Engineer: How does a nanobody grip a surface that mixes exposed backbone, greasy side chains and positive charge? That is the problem at this site on a CENP-V/GFA domain-containing protein from Gammaproteobacteria.

The target sequence, possibly a single domain, is: MIKGSCHCKSIQFVIDEASLDVRRCYCETCRKLSGADYSVVALVSRSQFAMVGKRQKLSQYISKPGKTQHTCFAPIFVEVESQPDLCRVRLGLLDNRPSVNVSGHMWVSEMPSWCKIEDELPIYTHDYPGR

The starting nanobody is: QVQLVESGGGLVQAGGSLRLSCAASGRISRIRGLGWFRQAPGKEREFVAVVSWNLDLTDYAHSVKGRFTISRDNAKNTVYLQMNSLKPEDTAVYYCAVNLGLLLRDEFDYWGQGTQVTVSS

Analyst: All structures here are modeled, so every effect on binding is a prediction, not a measurement. Numbering runs sequentially along each chain, with no antibody scheme.

The site centers on a target strand running from F49 to G53. In the binder's CDR3, L104 pairs its backbone with target M51, while L102 and L103 lie on either side, toward target F77 and the helical R55. From CDR2, L55 and L57 cover target V14 and A50. In CDR1, R32 hydrogen bonds to the backbone of target R46 and F49.

Engineer: What does L100→R + L104→T do in CDR3?

Analyst: The design ranks lower than the start. Originally L100 only grazes target R46, and L104 rests on target V52. The variant has no reliable placement, so its contacts are unknown. Arginine near R46 could be repelled, and threonine offers V52 less hydrocarbon, but neither effect is isolated.

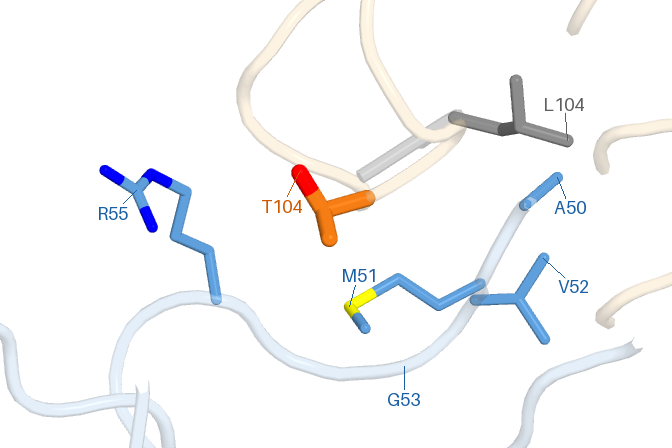
L104→T beside target A50, M51 and V52, with the old side chain gray, the new one orange and target residues blue. Here and below, any dashes link polar atoms that lie close in one sampled model; a bond that most other predictions lack is treated as absent in the text.

Engineer: And L103→F + L104→I?

Analyst: It ranks about level, so the start remains the incumbent. F103 keeps leucine's contacts with target M51, V52, R55 and L58, and adds I11 and G53. I104 preserves the backbone bond to target M51 and the contact with V52. Both hydrophobic replacements seem tolerated, though touching more residues brings no evident gain.

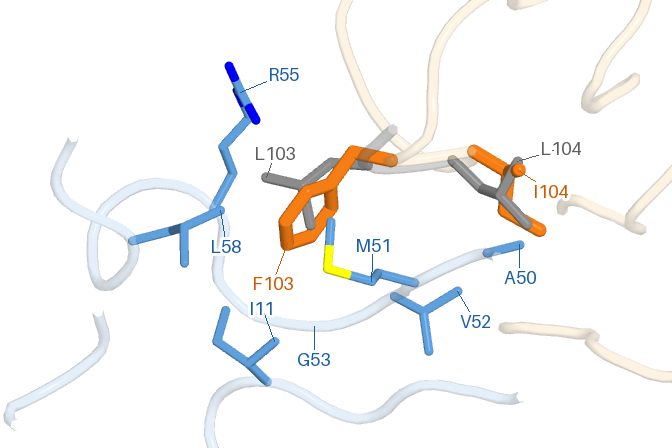
L103→F + L104→I with target I11, M51, V52, G53, R55 and L58.

Engineer: How does R32→W + L104→E fare?

Analyst: Lower than the incumbent, and without a dependable bound arrangement. Tryptophan cannot reproduce arginine's spread of hydrogen bond donors toward the backbone of target R46 and F49. Glutamate would put a charge against the nonpolar target V52. Either could be responsible.

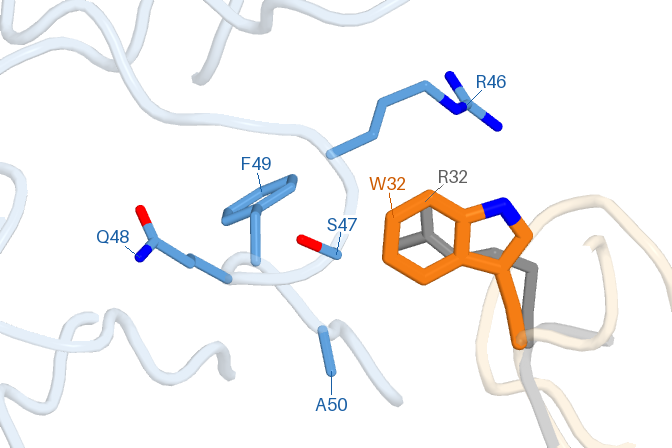
R32→W, with the variant laid onto the earlier design's pose, near target R46, S47 and F49.

Engineer: What about L57→Y + G101→K?

Analyst: This design ranks lower. L57 sits against target V14, A50, M51 and V52, whereas G101 in CDR3 has no lasting contact. The variant's position is uncertain. Tyrosine may fit that patch poorly, or replacing the flexible glycine may disturb the loop.

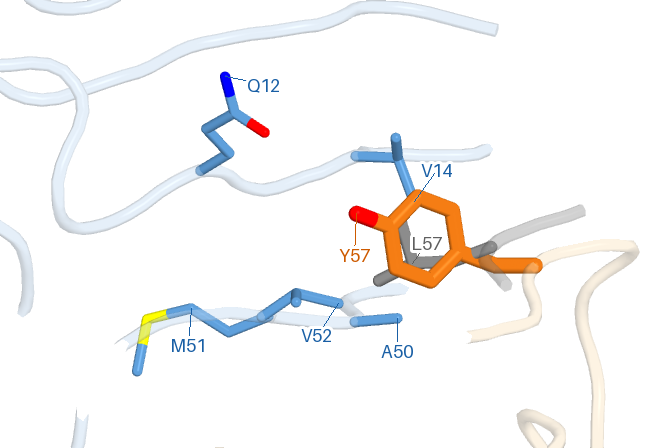
L57→Y beside target V14, A50, M51 and V52.

Engineer: Where does S52→V + L55→F in CDR2 land?

Analyst: Roughly even with the incumbent, which stays. The new valine skims target A50, as serine does, and also target V52. F55 keeps target V14 and A50 but trades Q48 and F49 for M1 and D16, while binder L57 exchanges target A50 for F13. The contacts appear to be redistributed without net benefit.

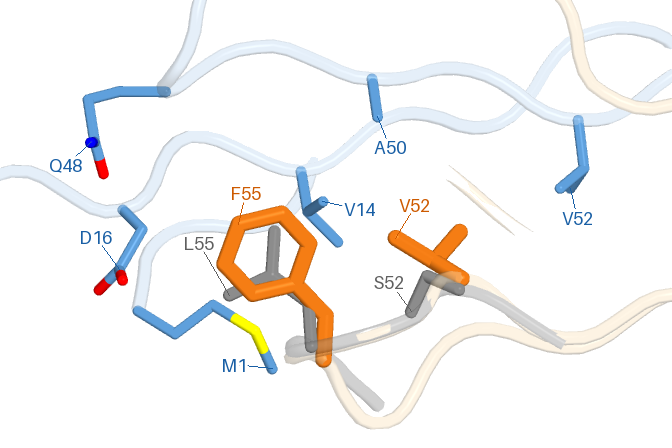
S52→V + L55→F, with the old binder laid onto the new pose, near target M1, V14, D16 and A50.

Engineer: What happens with D56→Y + L104→K?

Analyst: It ranks lower. D56 in CDR2 only brushes target M1, and the variant gives no trustworthy contacts to compare. Threonine, glutamate and lysine at binder position 104 all occur in losing designs, while isoleucine is tolerated. That suggests target V52 prefers a nonpolar neighbor, although each case includes another substitution.

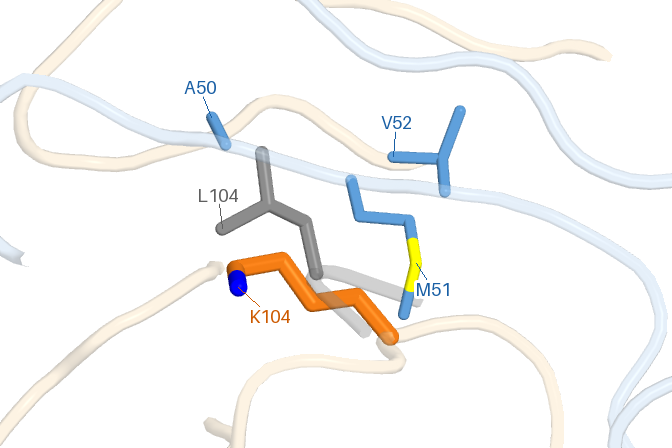
L104→K next to target A50, M51 and V52.

Engineer: How about L103→F + R105→Q?

Analyst: This one ranks higher and becomes the incumbent. F103 gains target I11 and G53, gives up L58, and keeps M51, V52 and R55. Where R105 has no stable partner, Q105 lies against target V52 and hydrogen bonds to the G53 backbone. Binder L102 also reaches target C87.

Since F103 earlier comes out level alongside I104, glutamine is a plausible contributor, as its neutral amide suits exposed backbone and removes a positive charge near a basic stretch. Still, it is not tested alone.

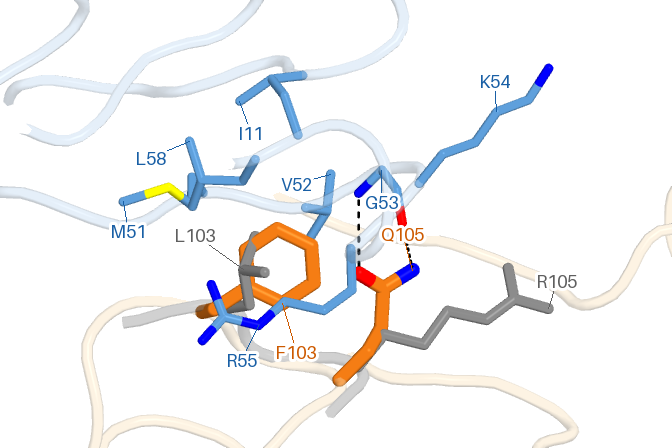
L103→F + R105→Q with target I11, M51, V52, G53 and R55.

Engineer: From that design, what does R32→S + L57→M give?

Analyst: A far lower rank. S32 loses the hydrogen bonds to the backbone of target R46 and F49. M57 retains leucine's contacts and adds target F13, while binder D56 leaves target M1. The likelier cause is that serine is too short to reach the backbone, which would make arginine useful despite the like charge of target R46 nearby.

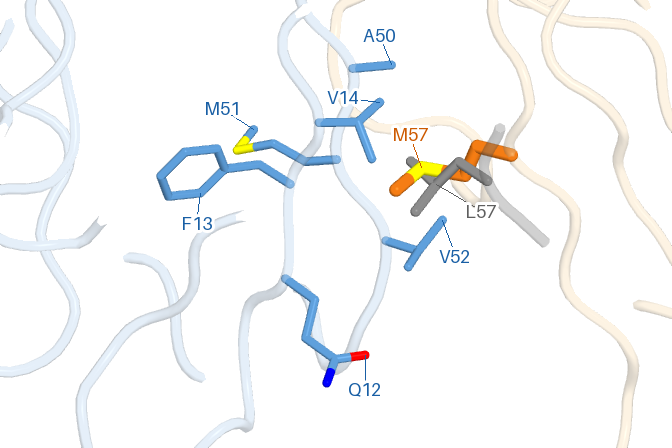
L57→M among target F13, V14, A50, M51 and V52.

Engineer: And L55→T + F103→Q?

Analyst: That ranks far lower, with no credible docking. In the incumbent, L55 spans target M1, V14, D16 and Q48 through A50, and F103 covers the area around target M51. Smaller, more polar side chains would probably shield both patches less well, though their shares of the loss cannot be separated.

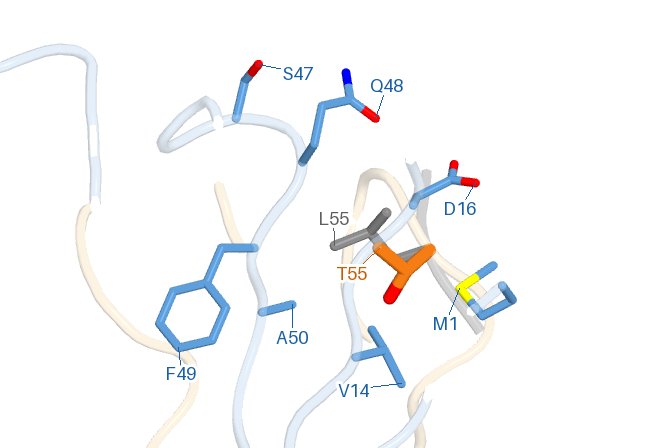
L55→T near target M1, V14, D16, Q48, F49 and A50.

Engineer: What comes of L55→P + L102→H?

Analyst: The design falls far lower in rank, and its placement is unresolved. L102 normally nestles against target R46, F49, F77 and C87, with a backbone bond to M51. Histidine brings polar nitrogens into that largely hydrophobic pocket, while proline restricts the CDR2 backbone and lacks leucine's reach. Both are plausible liabilities.

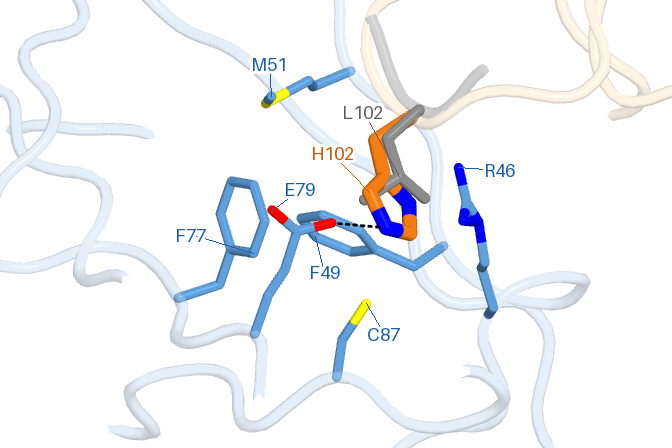
L102→H with target R46, F49, M51, F77 and C87.

Engineer: How does D59→Y + L102→I compare?

Analyst: It ranks higher, and both substitutions carry forward. In CDR2, D59 touches target V52, and Y59 extends that contact to G53. I102 keeps the backbone bond and target R46, F49 and F77, exchanging C87 for A50 and M51. Binder Q105 slips off target V52. A ring may suit this nonpolar stretch better than a carboxylate, and isoleucine may sit closer along the strand, but the gain belongs to the pair.

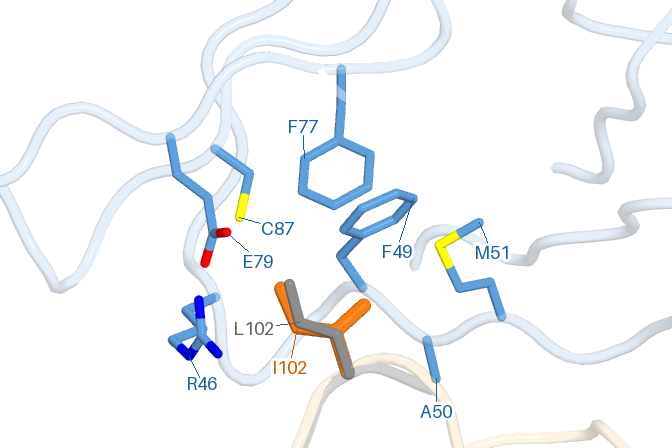
L102→I beside target R46, F49, A50, M51, F77 and C87.

Engineer: What does Q105→H do alone?

Analyst: Histidine ranks lower. It keeps the hydrogen bond to the target G53 backbone and adds contact with V52 and G53, but binder I102 no longer presses against target A50 and M51. Perhaps the rigid ring shifts the loop where flexible glutamine does not, though the contacts do not settle it.

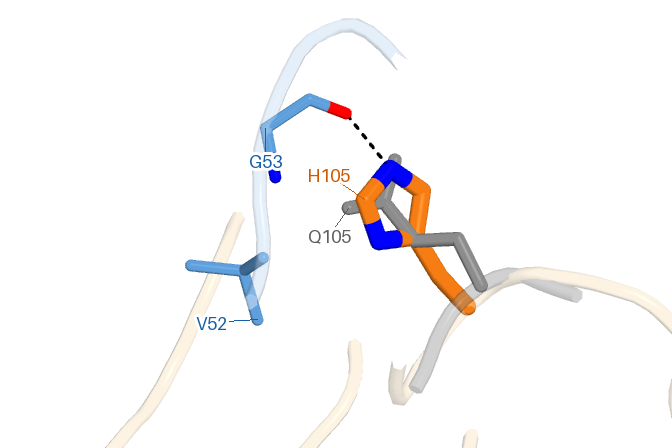
Q105→H next to target V52 and G53.

Engineer: And F103→Y + D106→E?

Analyst: The rank is essentially unchanged, so the incumbent stands. Y103 stays on target M51, V52, R55 and L58 and hydrogen bonds to the backbone of G53 and R55. E106 keeps aspartate's salt bridge to target R55. The new bonds may only repay the cost of taking a hydroxyl out of water.

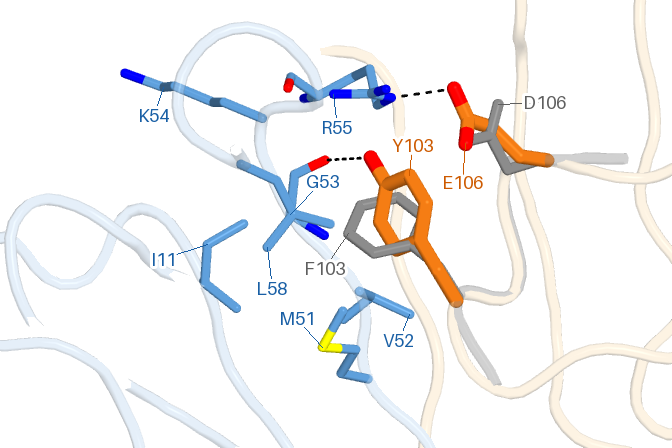
F103→Y + D106→E with target M51, V52, G53, R55 and L58.

Engineer: Where does Y59→V + F103→W rank?

Analyst: Far lower. V59 retains target V52 but loses G53, and W103 gains target I11 and K54 while leaving V52. Binder E107 acquires a salt bridge to target R55, yet binder L55 loses target V14, F49 and A50. The larger ring, the smaller residue at 59, or both may tip CDR2 away from its hydrophobic patch.

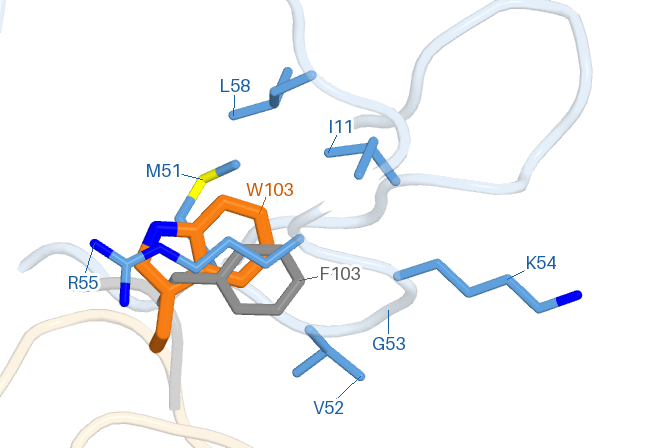
F103→W among target I11, M51, G53, K54, R55 and L58.

Engineer: What about L100→S?

Analyst: Serine ranks higher, giving a new incumbent. Neither residue holds a steady contact with the target. Elsewhere, binder R32 stops leaning on target S47, and I102 on target M51, so the contacts do not explain the gain. A small polar residue might favor the shape or solvation of CDR3, but that is conjecture.

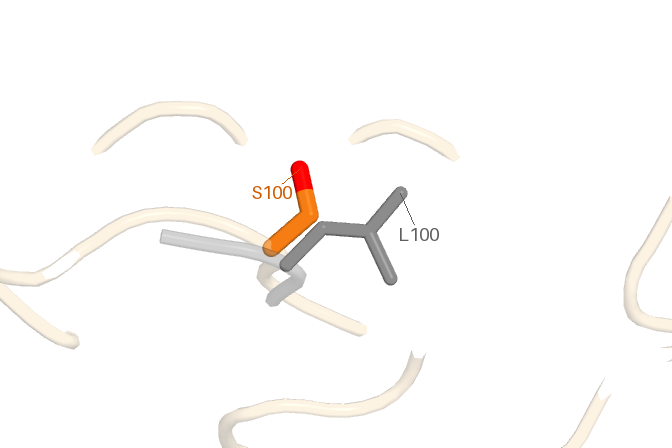
L100→S, with no target residue close enough to be drawn.

Engineer: How does L57→I + N99→T turn out?

Analyst: The pair ranks higher and is kept. I57 holds target V14 and V52, releases A50 and M51, and picks up F13. Binder I102 also loses target A50. Position 99 in CDR3 has no persistent target contact before or after. Isoleucine's branching may fit between the target strands, or threonine may help indirectly through the loop.

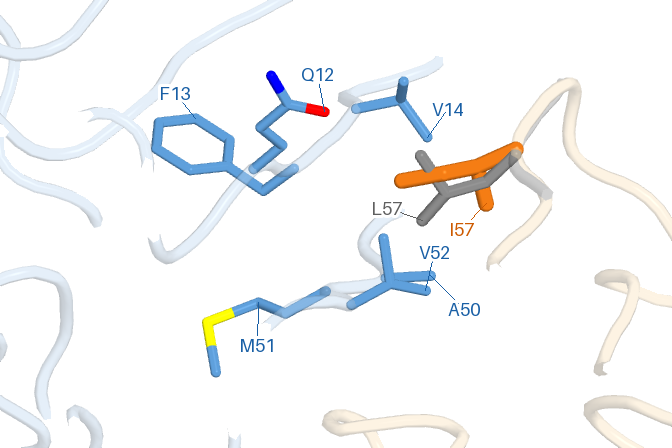
L57→I near target F13, V14, A50, M51 and V52.

Engineer: What is the result of I57→S + I102→F?

Analyst: It ranks far lower, and no convincing complex emerges. Serine would remove most of the hydrocarbon covering target F13, V14 and V52. Phenylalanine might crowd the space that isoleucine fills by target R46, F49 and F77. Either or both could account for the drop.

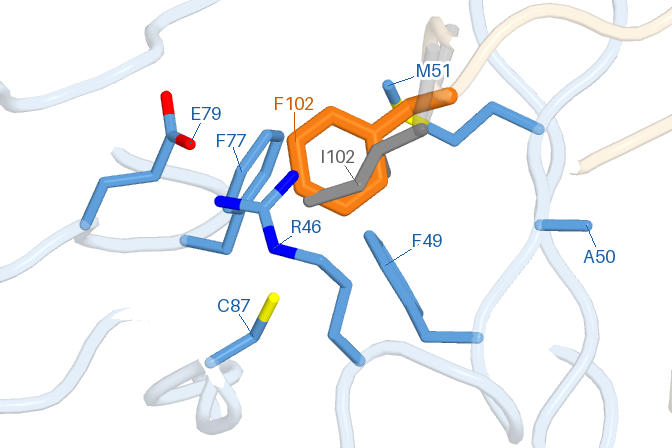
I102→F with target R46, F49, M51 and F77.

Engineer: And F103→R?

Analyst: By itself, that substitution ranks far lower. R103 still reaches target M51 and L58 but loses V52, G53 and R55, and a new contact between binder Q105 and target R55 does not compensate. Arginine probably fits this surface less well than an aromatic ring, and it brings positive charge near target R55.

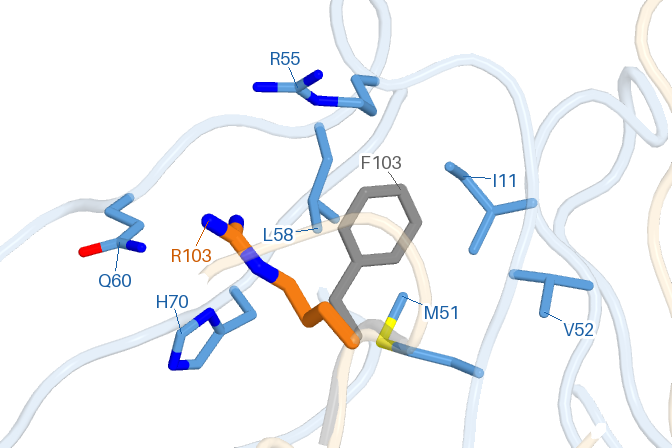
F103→R beside target M51, V52, R55 and L58.

Engineer: Which design is best overall?

Analyst: The one carrying L57→I + D59→Y + N99→T + L100→S + L102→I + L103→F + R105→Q. It ranks far higher than the start, and its interface is predicted with confidence.

Its sequence is: QVQLVESGGGLVQAGGSLRLSCAASGRISRIRGLGWFRQAPGKEREFVAVVSWNLDITYYAHSVKGRFTISRDNAKNTVYLQMNSLKPEDTAVYYCAVTSGIFLQDEFDYWGQGTQVTVSS

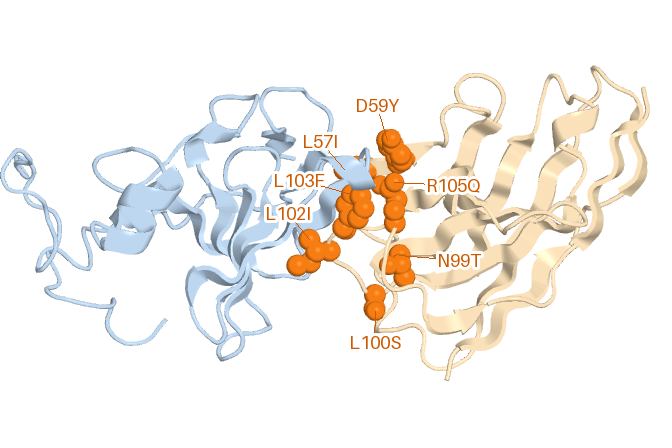
The whole final complex, with the target pale blue, the binder pale orange and side chains that differ from the start as orange spheres.

Engineer: So what does this target want from a binder?

Analyst: The predictions favor hydrogen bonds to its backbone, surrounded by well-sized hydrophobic side chains. Binder positions 102 and 104 pair their backbones with target M51. Binder R32 reaches the backbone of target R46 and F49, N54 that of target S47, and Q105 that of target G53. An acid at binder position 106 meets target R55.

Around those bonds, the favored binder has leucine at 55, isoleucine at 57 and 102, tyrosine at 59, phenylalanine or tyrosine at 103, and leucine or isoleucine at 104. Serine is preferred over leucine at 100, away from direct contact.

The clearest things to avoid are arginine at 103 and histidine at 105, each of which ranks lower alone. Paired substitutions also argue, less firmly, against replacing R32, putting polar residues at 55, 57, 102 or 104, and using large rings at 57 or 102 or tryptophan at 103. Added contacts do not by themselves improve predicted binding, so judge each substitution by how CDR2 and CDR3 sit on the target together.